Q: The target is the insertion sequence ATP-binding protein y4pL from Magnetospirillum sp. SS-4.

Target sequence: MDAKISPQGVTIARDFTYRALRGLDRALFLKLGTCQWIRDHRHVILCGPTGIGKSWLACALGHKACREDISVLYQRVPRLFAALDLARGDGRYAKLLASLARPDLLILDDWGPQVMSADHRRDLMEIVEDRYGRGSLLITSQVPVNRWHEIVGDPTLADAILDRIVHAAYRIDLDGESMRKPQAGEELT

Starting minibinder: MKVLEVYKKNNGKKIEEIKSEEDVIDFIEKLASKGYPVYMTKRKLSGNTDIMYLSFDKEEVEIVYED

Predicted complex (target, then binder):
């Protein structure tokens, strides 16, 4: 977001983040910085290539949210699924799921491109369902949203899961190409 | 409002000199890159002072902010 965008207490982007921010809709960035989307239980999806600044931006939005009295949990998706696998085996699954439902904002970083197992589809469905209408997600991925059905796999579960995420999400593509062009369906759903 | 100090709660040792909010974001990203879940909350301590708590790997760090 514009170092150049919001000087009041908002951290200035680095060089690699600067490229992504130059393509980001300034009005959308300022809107996200108010954290109203979290209070409205909406979601944010950040897509773009590895190294473009997705994780840094997710951390920046999480930090801003926390400064606004919003509880935040950050999780890397591969590590989260590994932890869920372990928790299923050692009897701590319900406790881990509860911990994912509690924060006002859950950041799921680095989703994809690996196709999900049946267990992980069910896990994601539980996470999304427990938060539906009550908590916000920030998801980052190098895979574009239009290919997320391929990552989830099972068409029925993919439809159910993605309808709950994408419908209520602002979508941001951080590819260095113009993000100033309005994209139908990315504003509000 | 400025970030000034980061403390490791377990022993009260100052572990990082933080000069800006960007440094805090870099610190969070550093923890994230190690694969820890990072839980973040804030409490108002007194009139001009806020504390952000970062919990990761059974550790807790306090980041003190002042106006």
């Amino acid at each position: 977001m514009d170092a150049k965008i919001s000087p009041q207490g908002v951290t200035i982007a680095r060089d690699f983040t600067y490229r992504a921010l130059r393509g980001l809709d300034r009005a959308l960035f300022l809107k996200l910085g108010t954290c109203q989307w979290i209070r409205d239980h909406r979601h944010v999806i950040l897509c773009g290539p590895t190294g473009i600044g997705k994780s840094w931006l997710a951390c920046a939005l999480g930090h801003k949210a926390c400064r606004e009295d919003i509880s935040v949990l950050y999780q890397r998706v591969p590590r989260l699924f590994a932890a869920l696998d372990l928790a299923r085996g050692d009897g701590r699954y319900a406790k881990l799921l509860a911990s994912l439902a509690r924060p006002d904002l859950l950041i799921l970083d680095d989703w994809g491109p690996q196709v999900m197992s049946a267990d992980h589809r069910r896990d994601l469905m539980e996470i999304v369902e427990d938060r539906y209408g009550r908590g916000s997600l920030l998801i980052t991925s190098q895979v574009p949203v239009n290919r997320w059905h391929e990552i989830v796999g099972d068409p029925t579960l993919a439809d159910a899961i993605l309808d709950r995420i994408v419908h209520a999400a602002y979508r941001i593509d951080l590819d260095g190409e113009s993000m100033r062009k309005p994209q139908a369906g990315e504003e509000l759903t | 409002m400025k970030v000034l100090e980061v403390y490791k709660k377990n022993n009260g040792k100052k572990i990082e000199e933080i000069k800006s909010e960007e440094d805090v974001i870099d610190f969070i990203e550093k923890l994230a890159s190690k694969g820890y879940p990072v839980y973040m909350t804030k409490r108002k301590l007194s009139g001009n002072t806020d504390i952000m708590y970062l919990s990761f790997d059974k550790e807790e760090v306090e980041i003190v902010y002042e106006d």

A: All structures and binding changes here are computed predictions, not experimental observations.

Q: In the binder, E29 rests on target W56, while Y65 hydrogen-bonds to target H63 and lies against R67. Does E29→Q/Y65→D gain or lose predicted affinity?

A: It loses a great deal. The pose shifts, Q29 touches target W56 and C59, and D65 forms a salt bridge with target R67. That charge pair may be a poor substitute for tyrosine, though neither replacement is isolated.

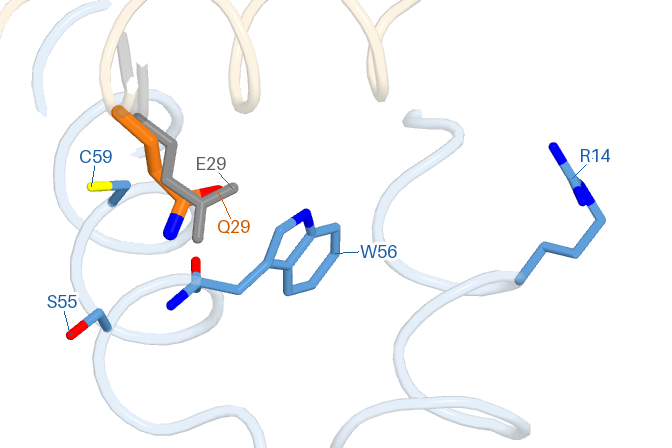
E29→Q, with the old side chain gray, the new one orange, and target R14, S55, W56 and C59 blue. Throughout, dashed lines are the polar contacts of just the one model drawn; a bond that most other predictions lack is treated as absent in the text.

Q: What does E29→I/Y65→D, at those same contacts, do to the modelled strength of the complex?

A: It weakens it sharply. I29 touches target W56 and C59, while D65 only grazes R67. Both polar and nonpolar residues at 29 fare badly alongside Y65→D, which casts suspicion on the shared aspartate.

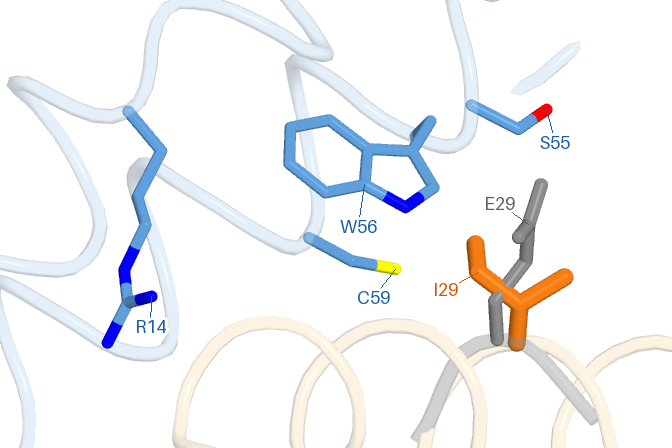
E29→I beside target R14, S55, W56 and C59.

Q: Binder A32 sits in the helix against target Y74. Would A32→N/Y65→R be considered affinity-maturing?

A: No, it erodes predicted affinity severely. N32 still touches target Y74, but R65 loses the hydrogen bond to target H63 and puts a positive charge beside R67. Repulsion plausibly contributes.

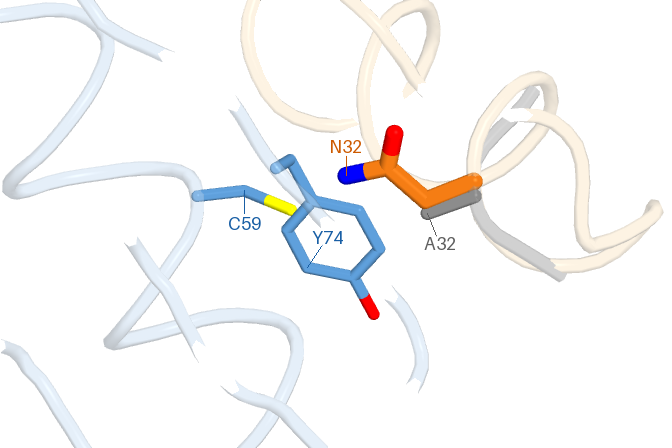
A32→N beside target C59 and Y74.

Q: What does A32→W/Y65→E, at the same two sites, do to the binder's expected affinity?

A: It lowers it greatly. W32 reaches target A58, C59, Y74 and I107, and E65 keeps the bond to target H63 but no longer lies against R67. Tyrosine's fit may matter more than that bond, or tryptophan may be too bulky.

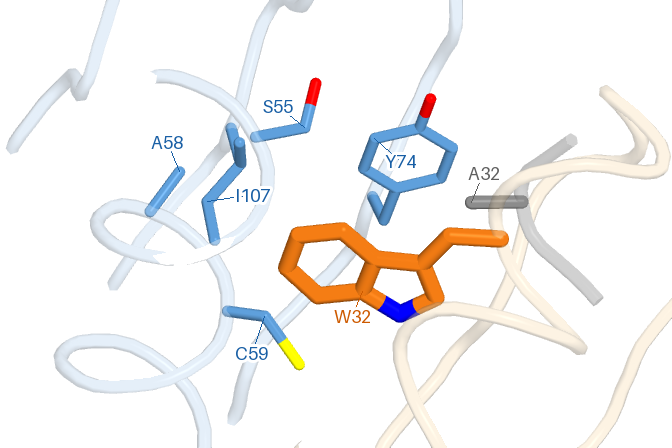
A32→W among target A58, C59, Y74 and I107.

Q: The binder's loop residue P37 touches target Q75, and its strand residue M52 touches target H63 and C66. Tell me whether P37→Y/M52→A gains or loses affinity.

A: It is predicted to lose affinity. Y37 adds contact with target L73, but A52 hardly reaches C66 and leaves H63. Shortening methionine probably leaves a gap.

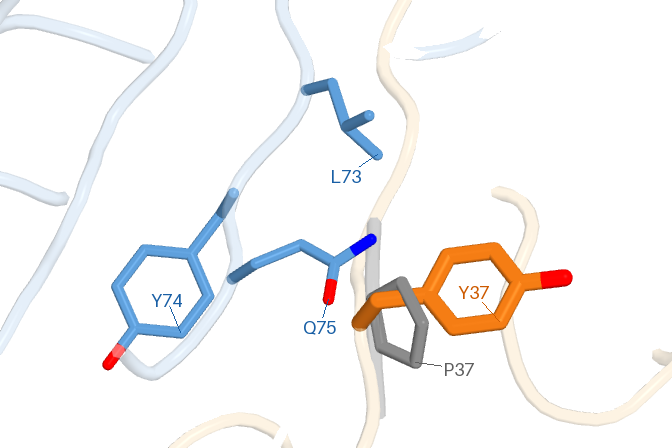
P37→Y beside target L73, Y74 and Q75.

Q: Binder E21 touches target H63 and salt-bridges to R67, while V38 shares a backbone hydrogen bond with target Y74. What does E21→D/V38→A do to the strength of the complex?

A: It weakens it in the model. Those interactions all survive, so the contacts don't explain the loss. Alanine's lower preference for strands is one possibility.

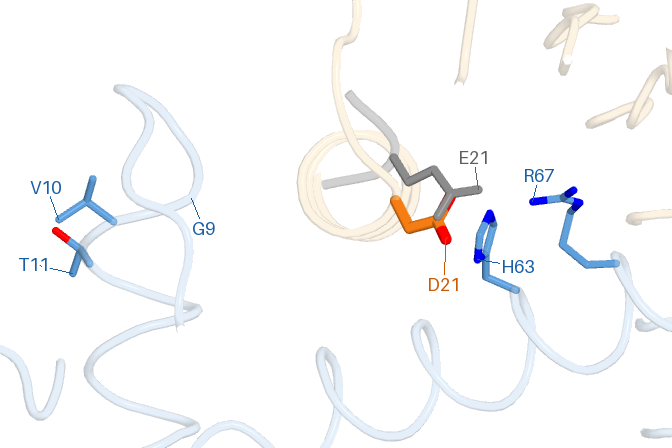
E21→D near target T11, H63 and R67.

Q: In the binder's helix, V24 touches target H63 and D26 hydrogen-bonds to target W56. Would V24→A/D26→S count as affinity-maturing?

A: No, predicted affinity stays about flat, and the starting design remains the current lead. A24 scarcely meets target H63, while S26 preserves the bond to W56. Neither valine's bulk nor aspartate's charge appears essential.

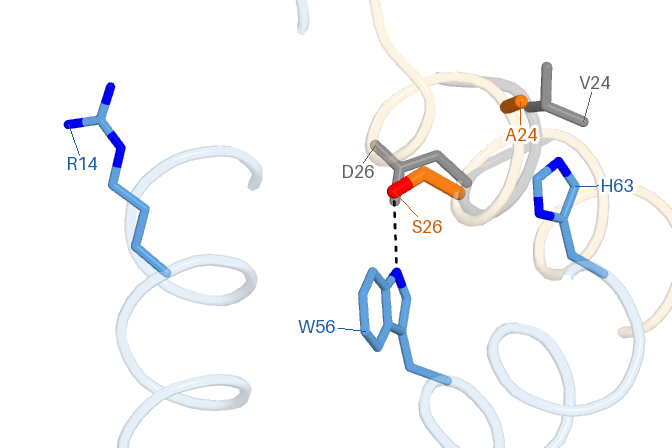
V24→A/D26→S near target R14, W56 and H63.

Q: Binder N11 has no stable target contact, and M52 lies against target H63 and C66. What does N11→T/M52→Q do to affinity?

A: It raises predicted affinity, and this mutant becomes the current lead. T11 makes no stable contact either. Q52 keeps touching target C66 and hydrogen-bonds to H63, which also gains a bond from binder E21 and loses the one from Y65. Glutamine probably suits this spot by combining reach with a polar tip, although T11 could contribute indirectly.

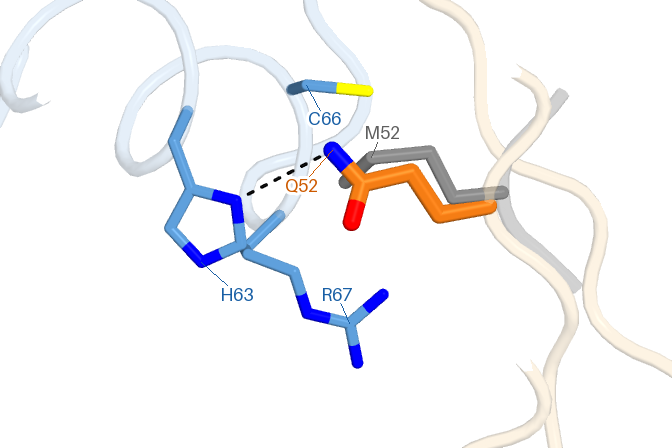
M52→Q beside target H63, C66 and R67.

Q: Binder I25 nestles among target W56, C59, A60 and H63, and Y65 now just rests on target R67. Does I25→W/Y65→E gain or lose affinity?

A: It loses heavily in the prediction. W25 extends to target F29 and K64 and hydrogen-bonds to H63. E65 salt-bridges to target R67, which loses contact with binder M1. Again, new contacts seem unable to make up for the tyrosine, though tryptophan may carry its own cost.

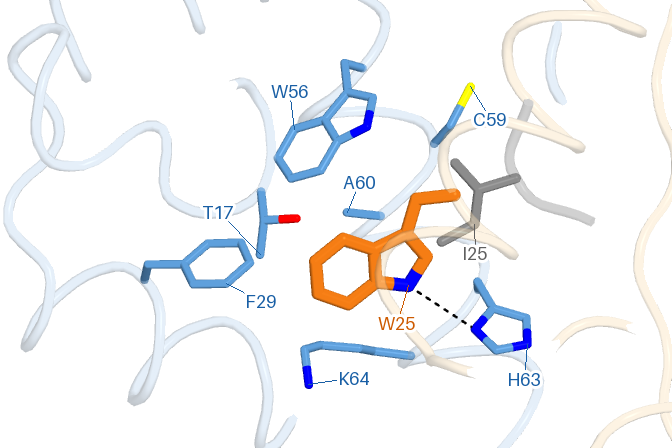
I25→W among target F29, W56, A60, H63 and K64.

Q: Binder E29 touches target W56, and Q52 engages target H63 and C66. What does E29→M/Q52→R do to the strength of the complex?

A: It weakens the modelled complex greatly. M29 spreads over target S55, W56 and C59. R52 gives up the bond to target H63 and approaches positively charged R67, a likely unfavorable exchange.

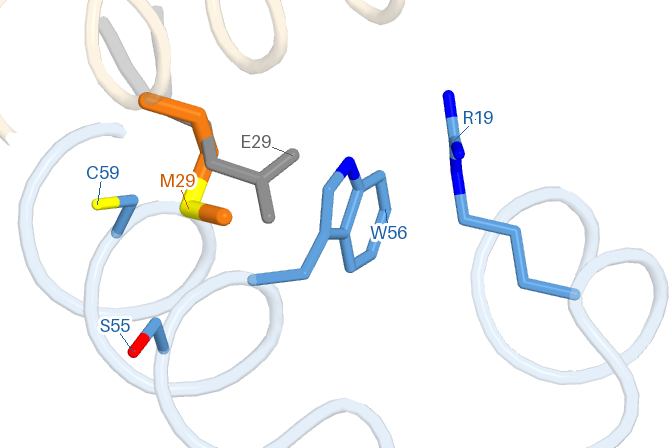
E29→M beside target R19, S55, W56 and C59.

Q: Binder E21 hydrogen-bonds to target H63, and Y39 lies across target S71 and L73. Would E21→K/Y39→D mature affinity?

A: No, computed affinity falls steeply. K21 touches target H63 without the bond, D39 only brushes target V72 and L73, and binder K42 loses its hold on target R67. Both the charge reversal and the missing ring could be responsible.

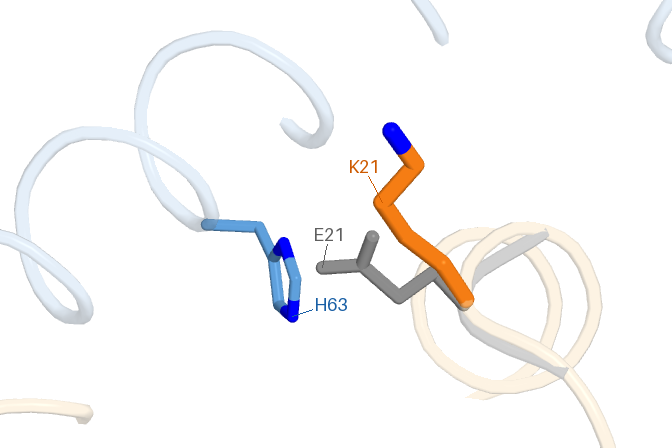
E21→K near target H63, with the old binder laid onto the new pose.

Q: Binder E22 has no lasting target contact, and V38 pairs with target Y74 through the backbone. What does E22→T/V38→I do to affinity?

A: It raises predicted affinity, so both replacements join the current lead. I38 keeps the backbone bond and adds packing against target Y74, while T22 makes no lasting contact. Elsewhere, binder I28 regains target H63, and binder D67 salt-bridges to target R67. Isoleucine plausibly fills more space while still suiting a strand, but its effect isn't isolated.

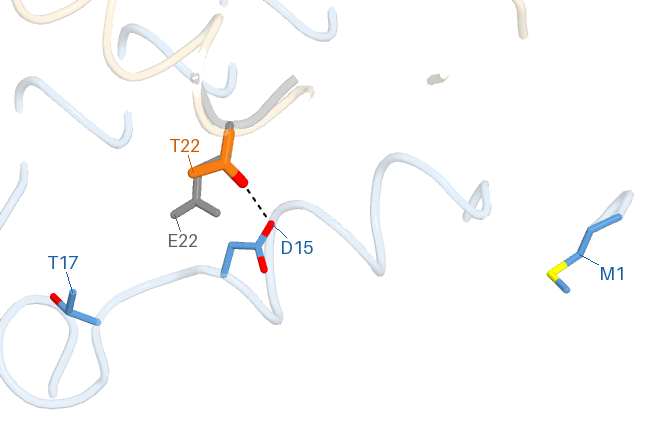
E22→T with target M1, D15 and T17.

Q: Binder M1 rests on target H63 and R67, and Y36 grazes target Y74. Tell me whether M1→Q/Y36→H gains or loses affinity.

A: It is predicted to lose a great deal. The model cannot place this mutant reliably, so there are no trustworthy contacts to explain why.

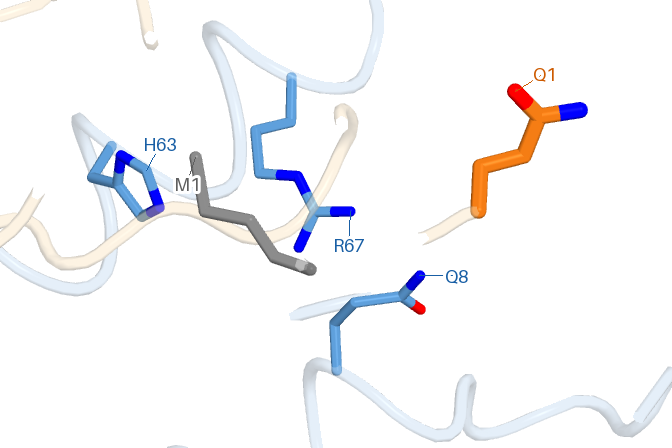
M1→Q near target Q8, H63 and R67, with the mutant laid onto the earlier design's pose.

Q: Binder E21 bonds to target H63 and R67, while I28 touches target C59 and H63. What does E21→P/I28→T do to the strength of the complex?

A: It weakens it, by prediction. P21 loses those interactions and merely skims target T11 and D15. T28 keeps its neighbors and adds a hydrogen bond to target H63. Losing glutamate's polar links may outweigh that addition.

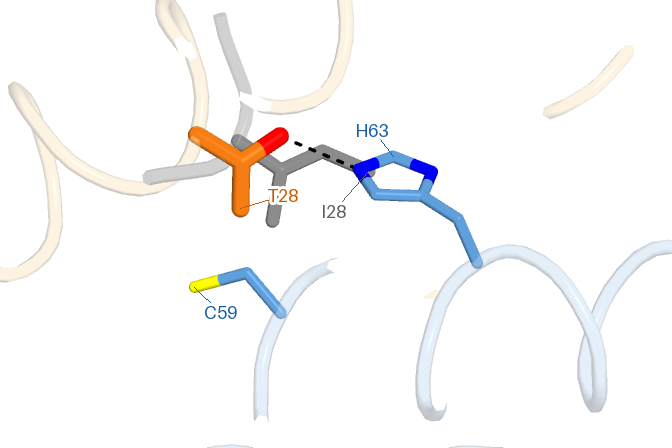
I28→T beside target C59 and H63.

Q: Binder M1 and Y65 both lie against target R67, with M1 also on H63. Would M1→Y/Y65→F be affinity-maturing?

A: No, it erodes predicted affinity severely, and no dependable pose emerges. Both mutants that replace M1 behave this way, hinting that methionine matters, but each carries a second replacement. The role of Y65's hydroxyl stays unresolved.

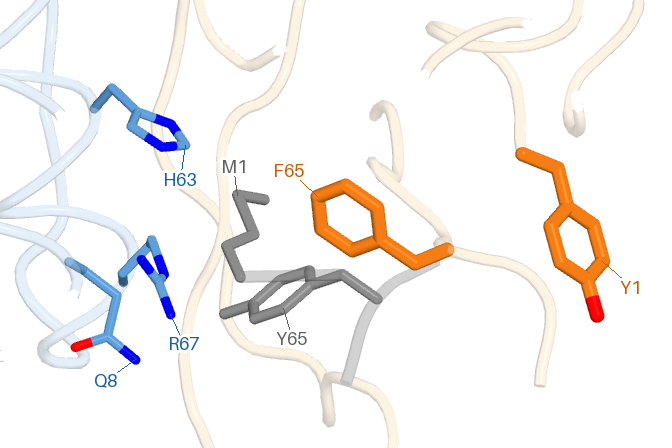
M1→Y/Y65→F near target Q8, H63 and R67, with the mutant laid onto the earlier design's pose.

Q: Binder E29 now touches target W56 and C59, and Q52 still engages target H63 and C66. What does E29→A/Q52→R do to affinity?

A: It lowers it in the model. A29 retains only target C59. R52 bonds to the target backbone at C66 and R67 and salt-bridges to D69, but leaves H63 and sits near R67's like charge. Binder K42 and D67 both lose their grip on target R67, so arginine seems to disrupt an existing network.

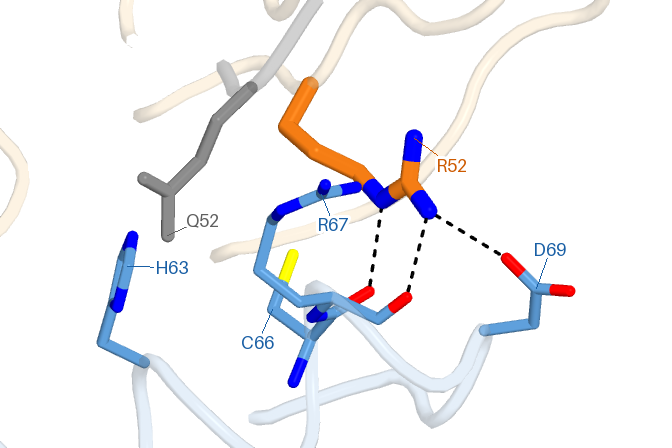
Q52→R among target H63, C66, R67 and D69.

Q: Binder D26 hydrogen-bonds to target W56, and I28 sits on target C59 and H63. Does D26→E/I28→F gain or lose affinity?

A: Neither; predicted affinity is about unchanged, and the current lead stays. E26 has no stable contact, and F28 keeps target C59 while trading H63 for Y74. The bond to W56 may be dispensable, or the two effects may cancel.

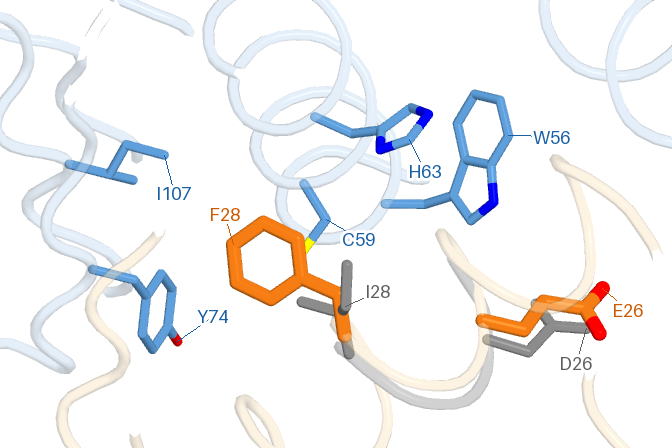
D26→E/I28→F among target W56, C59, H63, Y74 and I107.

Q: Binder E29 lies on target W56 and C59, and binder D67 salt-bridges to target R67. What does E29→K/D67→V do to the strength of the complex?

A: Nothing notable is predicted, so neither replacement is kept. K29 touches target S55, W56 and C59, and V67 loses the bridge. This suggests that neither the charge at 29 nor that terminal salt bridge is critical.

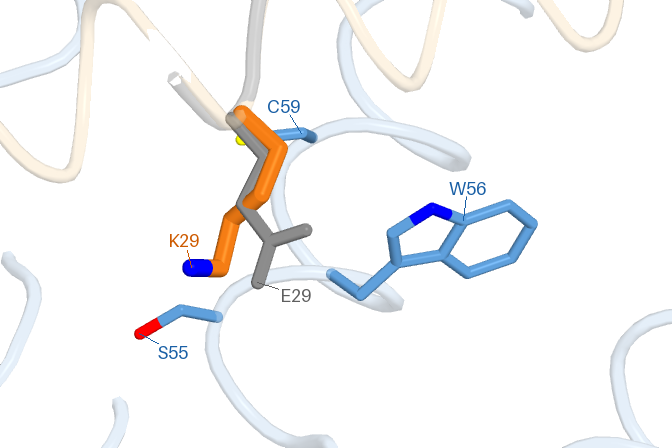
E29→K beside target S55, W56 and C59.

Q: Which design is best overall?

A: The one carrying N11→T/E22→T/V38→I/M52→Q. It is predicted to bind far better than the start, with a confidently modelled interface.

Final sequence: MKVLEVYKKNTGKKIEEIKSETDVIDFIEKLASKGYPIYMTKRKLSGNTDIQYLSFDKEEVEIVYED

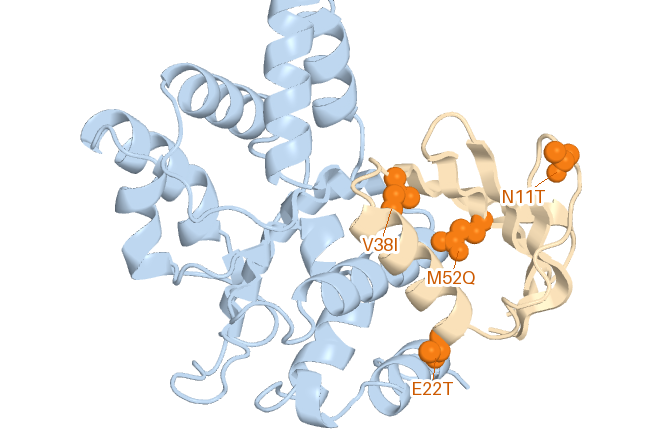
The final complex, with the target pale blue, the binder pale orange, and side chains that differ from the start as orange spheres.

Q: What does this target want from a binder?

A: The predictions favor a binder strand whose backbone pairs with target V72 and Y74 through M40 and I38, with a branched hydrophobic residue at 38 and tyrosine at 39 over target S71 and L73. Alongside it, nonpolar helix residues at 25 and 28 cover the patch formed by target W56, C59, A60 and H63.

Around target H63, R67 and D69, they favor glutamate at binder position 21, glutamine at 52 and lysine at 42 for polar links, with M1 and Y65 supplying packing. Binder positions 24, 26, 29 and 67 look more tolerant.

They disfavor replacing binder M1 or Y65, putting arginine at 52 or 65 near target R67, shrinking 38, 39 or 52, and giving up E21. Because the replacements come in pairs, each of these preferences remains an inference.